# Side-chain swaps in a nanobody against an HhH-GPD domain protein

The target was an HhH-GPD domain-containing protein from Alphaproteobacteria, a member of a fold family known for DNA repair enzymes.

Target sequence: MHNMKHATIFYRSEFAPDDEVVPGVKFGRPEWVPSPAFWAERALQEGPFAENYVSPTGTPLVEDVVFCLLGGYGVKMEINRAAWNRLKRADVLAPQSSPSAEEIELLLRKPLSVAGRQVRYRFPRQRAARVAAAIAFLGSRTFSTEAPLELRSELMSLPGVGPKTASWIVRNWTGSNEVAILDIHVLRAGQIIGLFPTQVTLPRDYQSLEMRFLEFASALQVPASLLDALMWREMRTLTR

Starting nanobody (VHH): EVQLVESGGGLVQAGGSLRLSCVASGITISNRWMAWYRQPPGNERDWVATIGDGETYYADSVKGRFTVSRDNAKNTLYLQMNSLEPEDTATYYCWDDNDEIWGQGTLVTVSS

Co-folded model of the target and the binder:
């Protein structure tokens, strides 16, 4: 039985660097960071890890909506998580909860303990208003995990929820590979490899960029949910 | 349709000042959360400043040197940048946090 671990060696199909994954995008070599070959290699290595960012089955939608609303540009993930945990422990996210924006703001203004340090949540008033509005919006509606694109469209009516944030919520709640979270890091990765144009206009171009990303992920045989997460994580540490 | 257009970038010597403008069309910015971001050459895009509902917020690296403001009559967001340093060299982007709208950017180069 243990000999099967030795037989389970890393196997990589050979690609010529000039083979095109999709029209205009060459595969390259894994040591070209980043390249399509690099992403394919990382997906092979990281596959089980990526499964940890989709919420467990049965997670209330409000938990994923509020997590994504508390985050975004200018908010570190660990601070987002700490703020979210505080609201959850205070029953803000509980079924039939109807907290006021003022109650939520008071919770967000208290310093958060993150990695042994006291930090302040950056946008307590703005985020509190958005969280309260989202809870009210969700409270009388029913949503299905089986209709991710319809869910995305509905969520975009909320302040602070554009295509990127709505896609993030849908990914966390449904696990769907029908959306891509086109954060600025993922956009940069796509621009570097020639998947995306060097000039894009957002939110106008979001849907067409998403379609190209999903085609690229499919051609690489990497789930879109894994690929955009890998790009987000890796591009944050790659500097030039 | 909906656009954010930055201007006012350019070359400036260290210690100098610039004011960036972001003119909005297709939306009214007066009750929105607006921000400035910057992307240094070869680096990731970093948050600089945010304004909304009577509040302003700044990254630690720019506090005391930069001021975000807006003129509702002109539907324009401003970033006043004083005591510029070479490390402030970047493309500066206007951002509408309500609808996730990016501007096209304006380049600021600070020479030593």
């Amino acid at each position: 039985m243990h000999n099967m671990k030795h037989a389970t060696i890393f196997y990589r199909s050979e690609f010529a660097p000039d083979d095109e994954v999709v029209p205009g995008v060459k595969f390259g070599r894994p040591e070209w960071v980043p390249s399509p070959a690099f992403w394919a290699e990382r997906a092979l290595q990281e596959g089980p890890f990526a499964e940890n960012y989709v919420s467990p089955t049965g997670t209330p939608l409000v938990e994923d909506v509020v997590f994504c609303l508390l985050g975004g540009y200018g908010v570190k993930m660990e601070i987002n998580r700490a703020a979210w945990n505080r609201l959850k422990r205070a029953d803000v996210l509980a079924p039939q909860s109807s907290p006021s924006a003022e109650e939520i703001e008071l919770l967000l203004r208290k310093p958060l303990s993150v990695a042994g340090r006291q930090v302040r949540y950056r946008f307590p008033r703005q985020r509190a208003a958005r969280v309260a509005a989202a809870i009210a919006f969700l409270g009388s509606r029913t949503f299905s995990t089986e209709a991710p694109l319809e869910l995305r469209s509905e969520l975009m009516s909320l302040p602070g929820v554009g295509p990127k944030t709505a896609s993030w919520i849908v990914r966390n709640w449904t696990g769907s590979n029908e959306v891509a979270i086109l954060d600025i890091h993922v956009l940069r990765a796509g621009q570097i490899i020639g998947l995306f144009p060097t000039q894009v206009t957002l939110p106008r171009d979001y849907q067409s960029l998403e379609m190209r990303f999903l085609e690229f992920a499919s051609a690489l045989q990497v789930p879109a949910s894994l690929l955009d997460a890998l790009m987000w994580r890796e591009m944050r540490t790659l500097t030039r | 349709e909906v656009q954010l257009v930055e201007s006012g970038g350019g070359l400036v010597q260290a210690g100098g000042s610039l004011r960036l403008s972001c003119v909005a069309s297709g939306i009214t910015i007066s009750n929105r959360w607006m921000a400035w971001y910057r992307q240094p050459p070869g680096n990731e895009r970093d948050w600089v400043a945010t304004i909304g509902d009577g509040e302003t917020y700044y990254a630690d690296s720019v506090k005391g040197r930069f001021t975000v403001s807006r003129d509702n009559a002109k539907n324009t967001l401003y970033l006043q940048m004083n005591s510029l340093e070479p490390e402030d060299t970047a493309t500066y982007y206007c951002w509408d946090d309500n609808d996730e709208i990016w501007g096209q950017g304006t380049l600021v180069t600070v020479s030593s």

The site on the target included Tyr73, an arginine-rich stretch from Arg122 to Arg130, a loop and helix from Pro159 to Thr165, and patches around His185 and Leu202. Numbering runs sequentially along each chain, without an antibody scheme.

All structures and binding outcomes here were computed, not measured. Each mutant was compared with the template, meaning the best design up to that point.

## CDR1 and CDR3

Once W33M/L101 chemistry is written out in full, the mutant was W33M/I101L, and its predicted interaction with the target strengthened greatly. In CDR1, Trp33 had packed only on target Gln126, whereas Met33 also reached target Tyr73 and Phe123. A flexible methionine may fit among those rings better than a rigid indole. In CDR3, Leu101 kept the isoleucine's contact with target Pro203.

Elsewhere, binder Glu44 gained a hydrogen bond to target His185 and a salt bridge to target Arg188. Binder Ala35 replaced Tyr37 against the target's Tyr73, and binder Glu55 lost its salt bridge to target Arg125. Neither swap was tested alone, and both were carried forward.

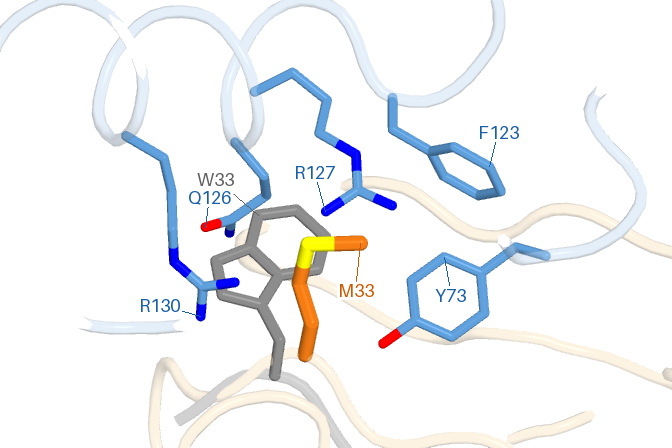
W33M near target Tyr73, Phe123 and Gln126, with the old side chain gray, the new one orange and target residues blue. Here and below, any dashes link polar atoms that lie close in one sampled model; some don't hold up in repeat predictions, and the text doesn't count them.

For N98A/E100R, predicted binding went down sharply, and no reliable pose emerged. Binder Asn98 had rested on target Pro159 and made a backbone hydrogen bond with Gly160. Binder Glu100 had hydrogen-bonded to the backbone of target Gly162, Lys164 and Thr165, and to the Thr165 side chain. The exposed amides at the start of a helix welcome a carboxylate, so arginine was plausibly a poor match, though the alanine may also have contributed.

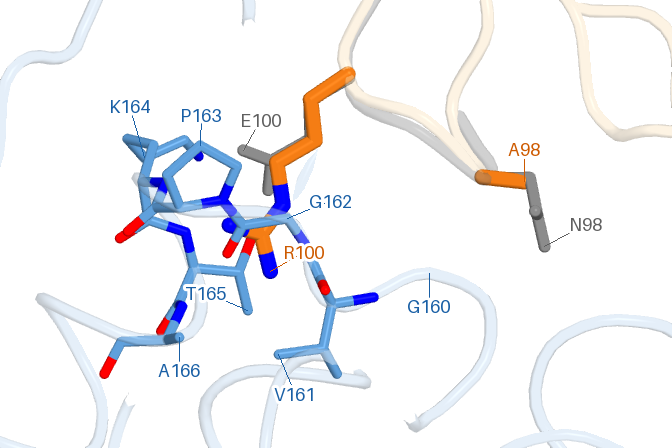
E100R and N98A laid onto the template's pose, beside target Gly160 through Ala166.

E55L/N98I/L101M was likely a major setback in the model. Leu55 in CDR2 traded a salt bridge with target Arg109 for packing on target Arg125. Ile98 lost the backbone bond to target Gly160, and Met101 left target Pro203 and only brushed Leu202. The pose shifted, and binder Glu44 lost its polar links to target His185 and Arg188. A branched side chain at 98 may have disturbed the close backbone approach.

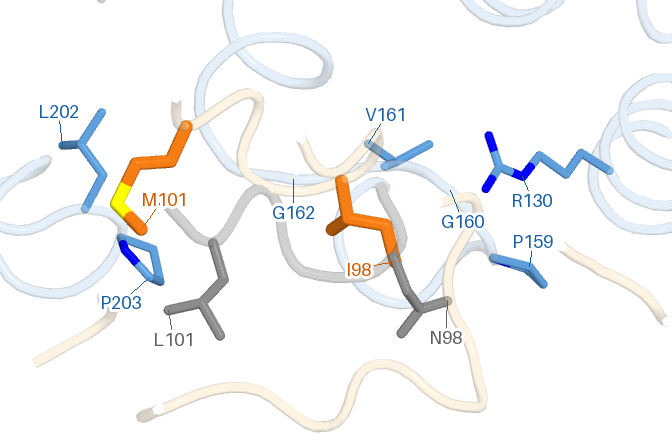
N98I and L101M near target Arg130, Pro159 through Gly162, Leu202 and Pro203.

## CDR2 and CDR3

D53S/E100D probably impaired binding severely, as the prediction gave no dependable pose. Binder Asp53 had made a backbone hydrogen bond to target Arg125. Asp100 kept the glutamate's charge but was one carbon shorter, so it may have fallen short of the target amides around Lys164. The serine's share could not be separated out.

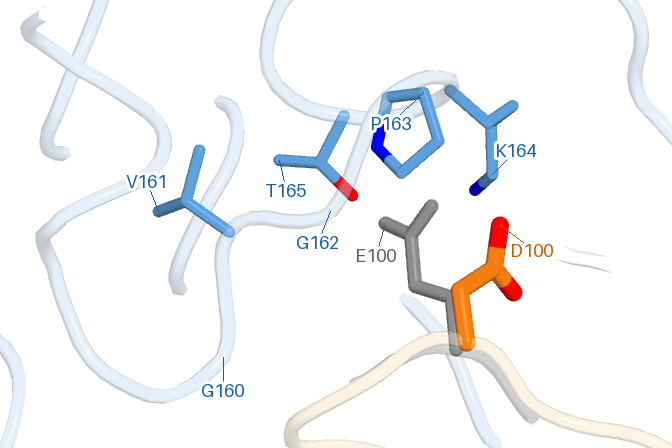
E100D laid onto the template's pose, beside target Gly160 through Thr165.

When D97I/N98D/L101I was introduced, predicted binding weakened greatly, leaving no credible pose. Binder Asp97 had hydrogen-bonded to target Tyr73 and formed salt bridges with target Arg127 and Arg130, none of which an isoleucine side chain can do. Asp98 added a charge beside the target's Gly160 loop, while Ile101 restored the starting residue. Losing the acid at 97 seemed a reasonable suspect.

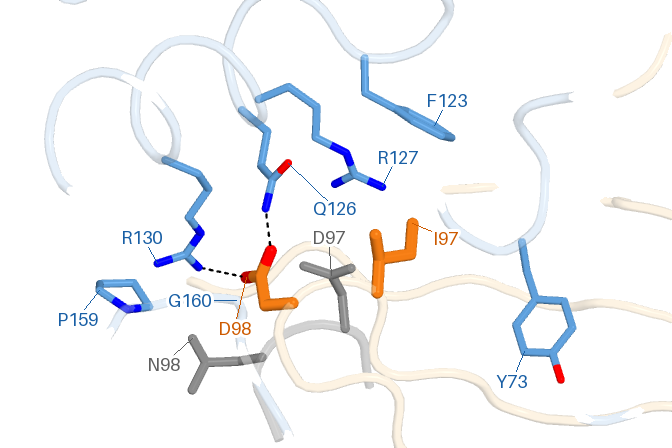
D97I and N98D near target Tyr73, Arg127, Arg130, Pro159 and Gly160.

With Y58F/L101V, the binder's modelled hold loosened. Tyr58 in CDR2 had only grazed target Arg122, Phe58 made no lasting contact, and Val101 still packed on target Pro203. Those small local changes explained little. Farther away, binder Glu44, Asp53 and Glu55 lost their respective links to target Arg188, Arg125 and Arg109.

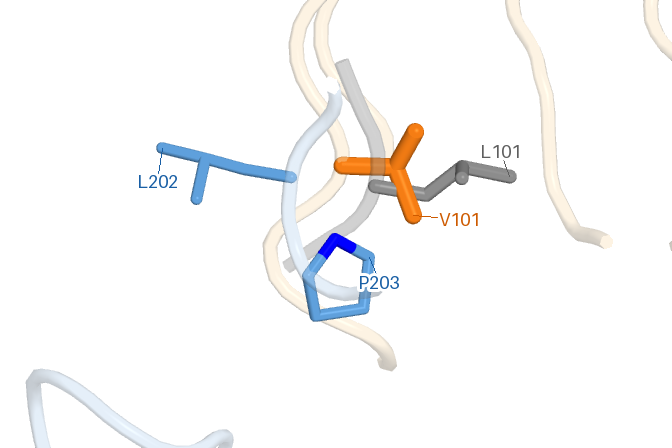
L101V beside target Leu202 and Pro203.

Once G52F/D53M/Y57F went into CDR2, the predicted interaction weakened. Phe52 added packing on target Gln126 where glycine had no steady contact, but Met53 lost the bond to target Arg125. Phe57 stayed on target Phe123 while losing tyrosine's hydrogen bond to its backbone and the packing on target Arg122. Around the target's Tyr73, binder Ala35, Trp47 and Thr50 gave way to Tyr37 and Trp102. The added packing apparently did not offset these changes.

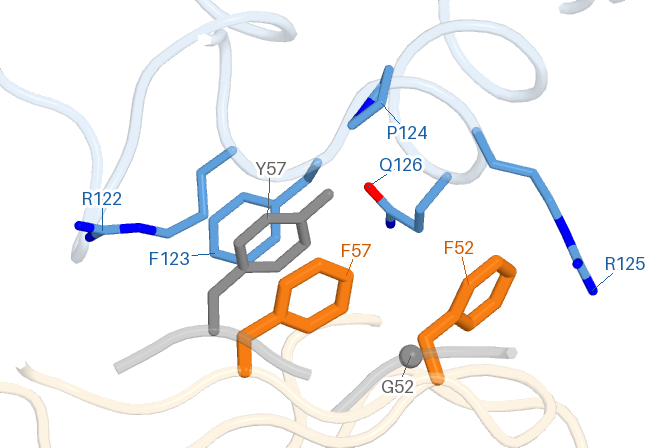
Y57F and G52F beside target Arg122 through Gln126.

For D53I/T56Q/Y58E, predicted binding went up. Ile53 replaced the link to target Arg125 with packing and a backbone hydrogen bond at target Gln126. Position 56 still had no steady contact, and Glu58, like the tyrosine, only skimmed target Arg122. Binder Glu55 gained packing on target Phe123, and binder Glu100 on target Pro163, although salt bridges to target Arg109 and Arg127 disappeared.

Isoleucine against the glutamine's methylenes was the most visible explanation, but extra negative charge near the target's arginines may also have helped. All three swaps entered the template.

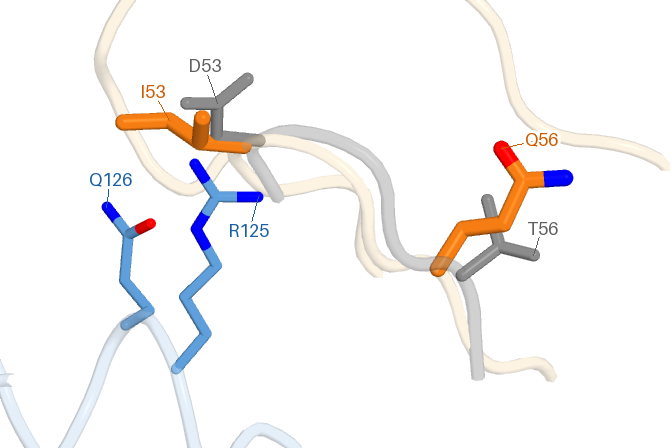
D53I and T56Q with target Arg125 and Gln126.

G52R/Y57R/D97E was likely a large step backward, with no trustworthy pose predicted. Binder Gly52 had lightly touched target Gln126, and Tyr57 had packed on target Arg122 and Phe123. New arginines facing this positive stretch could have been repelled. Glu97 kept its charge, but its extra length may have misaligned it with target Tyr73 and Arg130.

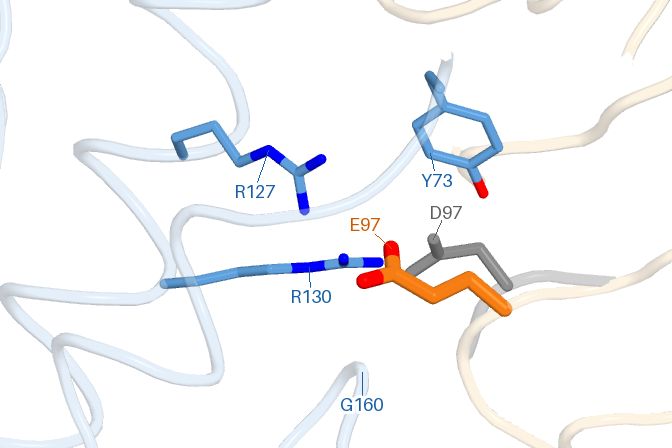
D97E laid onto the template's pose, near target Tyr73, Arg127, Arg130 and Gly160.

G52P/N98L probably hurt binding badly, again without a convincing modelled pose. Proline restricts a backbone that glycine leaves flexible, which could have reshaped CDR2 near target Gln126. Leu98 replaced the small polar asparagine that had sat against target Pro159 and Gly160. Either swap could have been responsible.

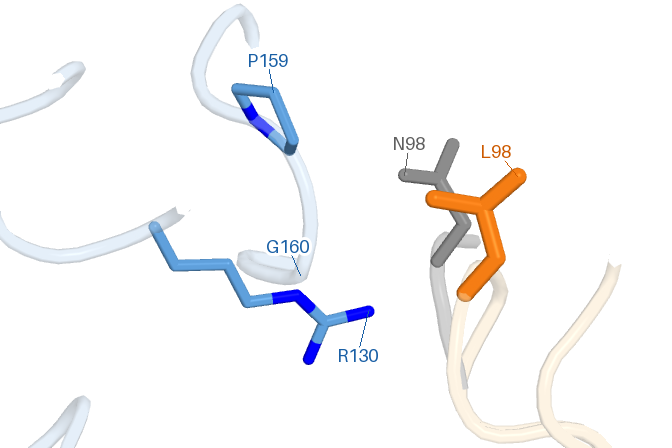
N98L near target Arg130, Pro159 and Gly160.

When Y57D/D97F/L101F was introduced, predicted binding fell steeply and the pose became uncertain. Asp57 removed the ring that had lain on target Arg122 and Phe123, and Phe97 removed the charge paired with target Arg130. Phe101 brought more bulk to the position facing target Pro203. These costs may have compounded.

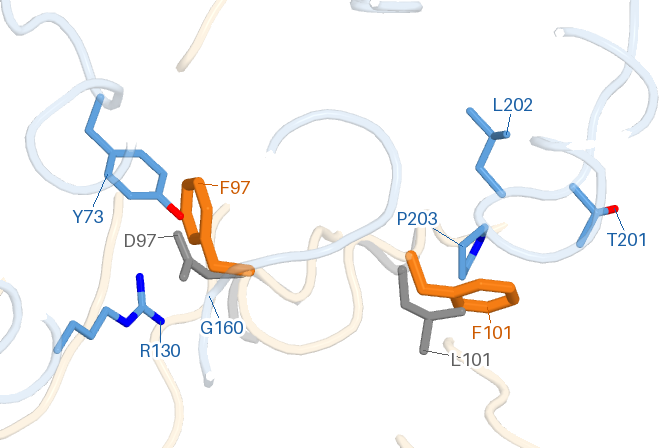
D97F and L101F laid onto the template's pose, near target Tyr73, Arg130, Leu202 and Pro203.

## CDR1 and CDR2

With A35S/T50Y/Y57T, the predicted hold loosened drastically, and no firm pose was found. Binder Ala35 had just reached target Tyr73, and Thr50 had packed on both that ring and target Phe123. Tyrosine at 50 may have crowded them, while threonine at 57 offered much less surface to target Arg122 and Phe123. The serine's effect was unclear.

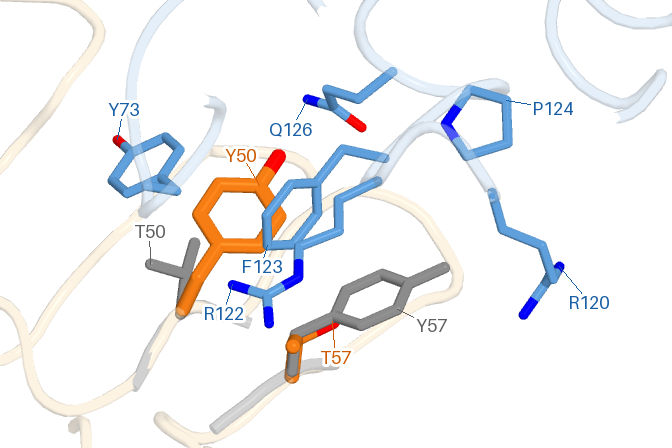
T50Y and Y57T laid onto the template's pose, near target Tyr73, Arg122 and Phe123.

Once R32K/E55D/Y57F was in place, the modelled interaction weakened. Lys32 lost arginine's faint contact with target Gln126. Asp55 still packed on target Phe123, and Phe57 on both Arg122 and Phe123. Binder Asp97 regained its salt bridge to target Arg127, but binder Ile53 lost both its packing and its hydrogen bond at target Gln126, which may have mattered more.

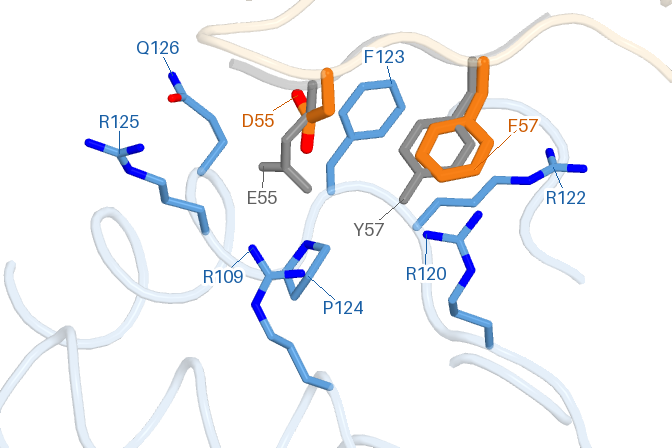
Y57F and E55D beside target Arg122 through Gln126.

For R32I/E55D, predicted binding stayed about the same, and the template was kept. Ile32 likewise lost the light touch on target Gln126, and Asp55 remained on target Phe123. Binder Ile53 lost its hydrogen bond but kept its packing. E55D thus seemed tolerable, pointing to Y57F or the lysine in the previous mutant. Y57F was the likelier cause, having appeared in two weaker designs.

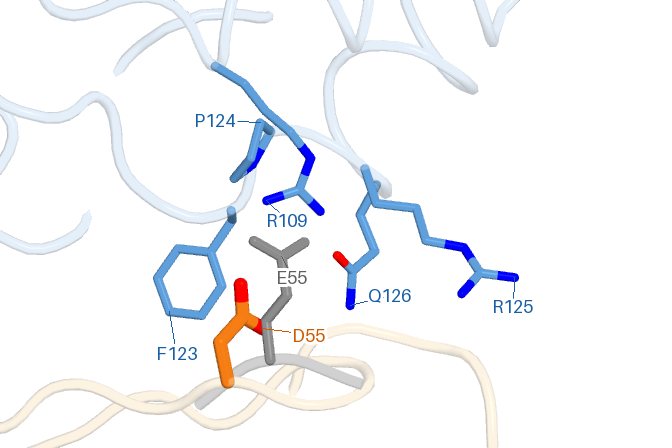
E55D near target Arg109, Phe123 and Arg125.

## The whole interface

The best design carried W33M/D53I/T56Q/Y58E/I101L. It was predicted to bind far better than the starting nanobody, with moderate confidence in the interface.

Final sequence: EVQLVESGGGLVQAGGSLRLSCVASGITISNRMMAWYRQPPGNERDWVATIGIGEQYEADSVKGRFTVSRDNAKNTLYLQMNSLEPEDTATYYCWDDNDELWGQGTLVTVSS

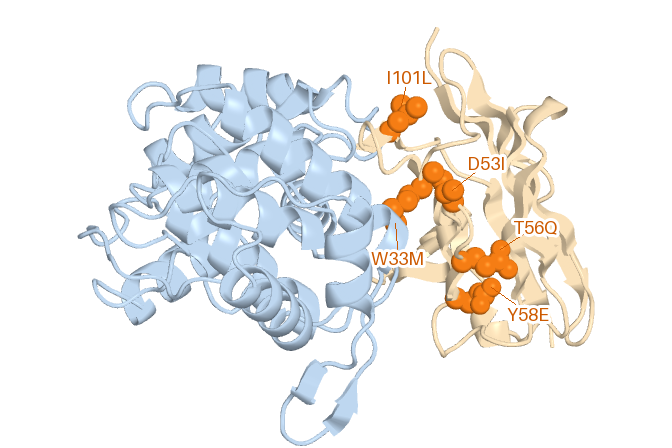
The final complex, with the target pale blue, the binder pale orange and side chains that differ from the start as orange spheres.

Because swaps always came in groups, the preferences at individual positions remain inferences. The predictions favored covering the target's Tyr73, Phe123 and Gln126 with a flexible methionine at binder position 33, a compact threonine at 50, a hydrophobic isoleucine at 53 and tyrosine at 57. Binder Trp47 and Trp95 added packing on the same target tyrosine.

They also favored well-placed acids on the binder: Asp97 facing target Arg130, Glu100 at the helix start around target Lys164, and Glu44 beside target His185 and Arg188. Binder Asn98 suited the target's Gly160 loop, while binder Leu101 and Trp102 covered target Pro203, Leu202 and Ile184. Positions 32 and 55 showed some latitude.

Every mutant that replaced binder Gly52, Tyr57, Asp97, Asn98 or Glu100 had weaker predicted binding. The models therefore argued for keeping those residues, and against changing the length of the CDR3 acids, adding bulk at 50 or placing arginines opposite this positively charged site.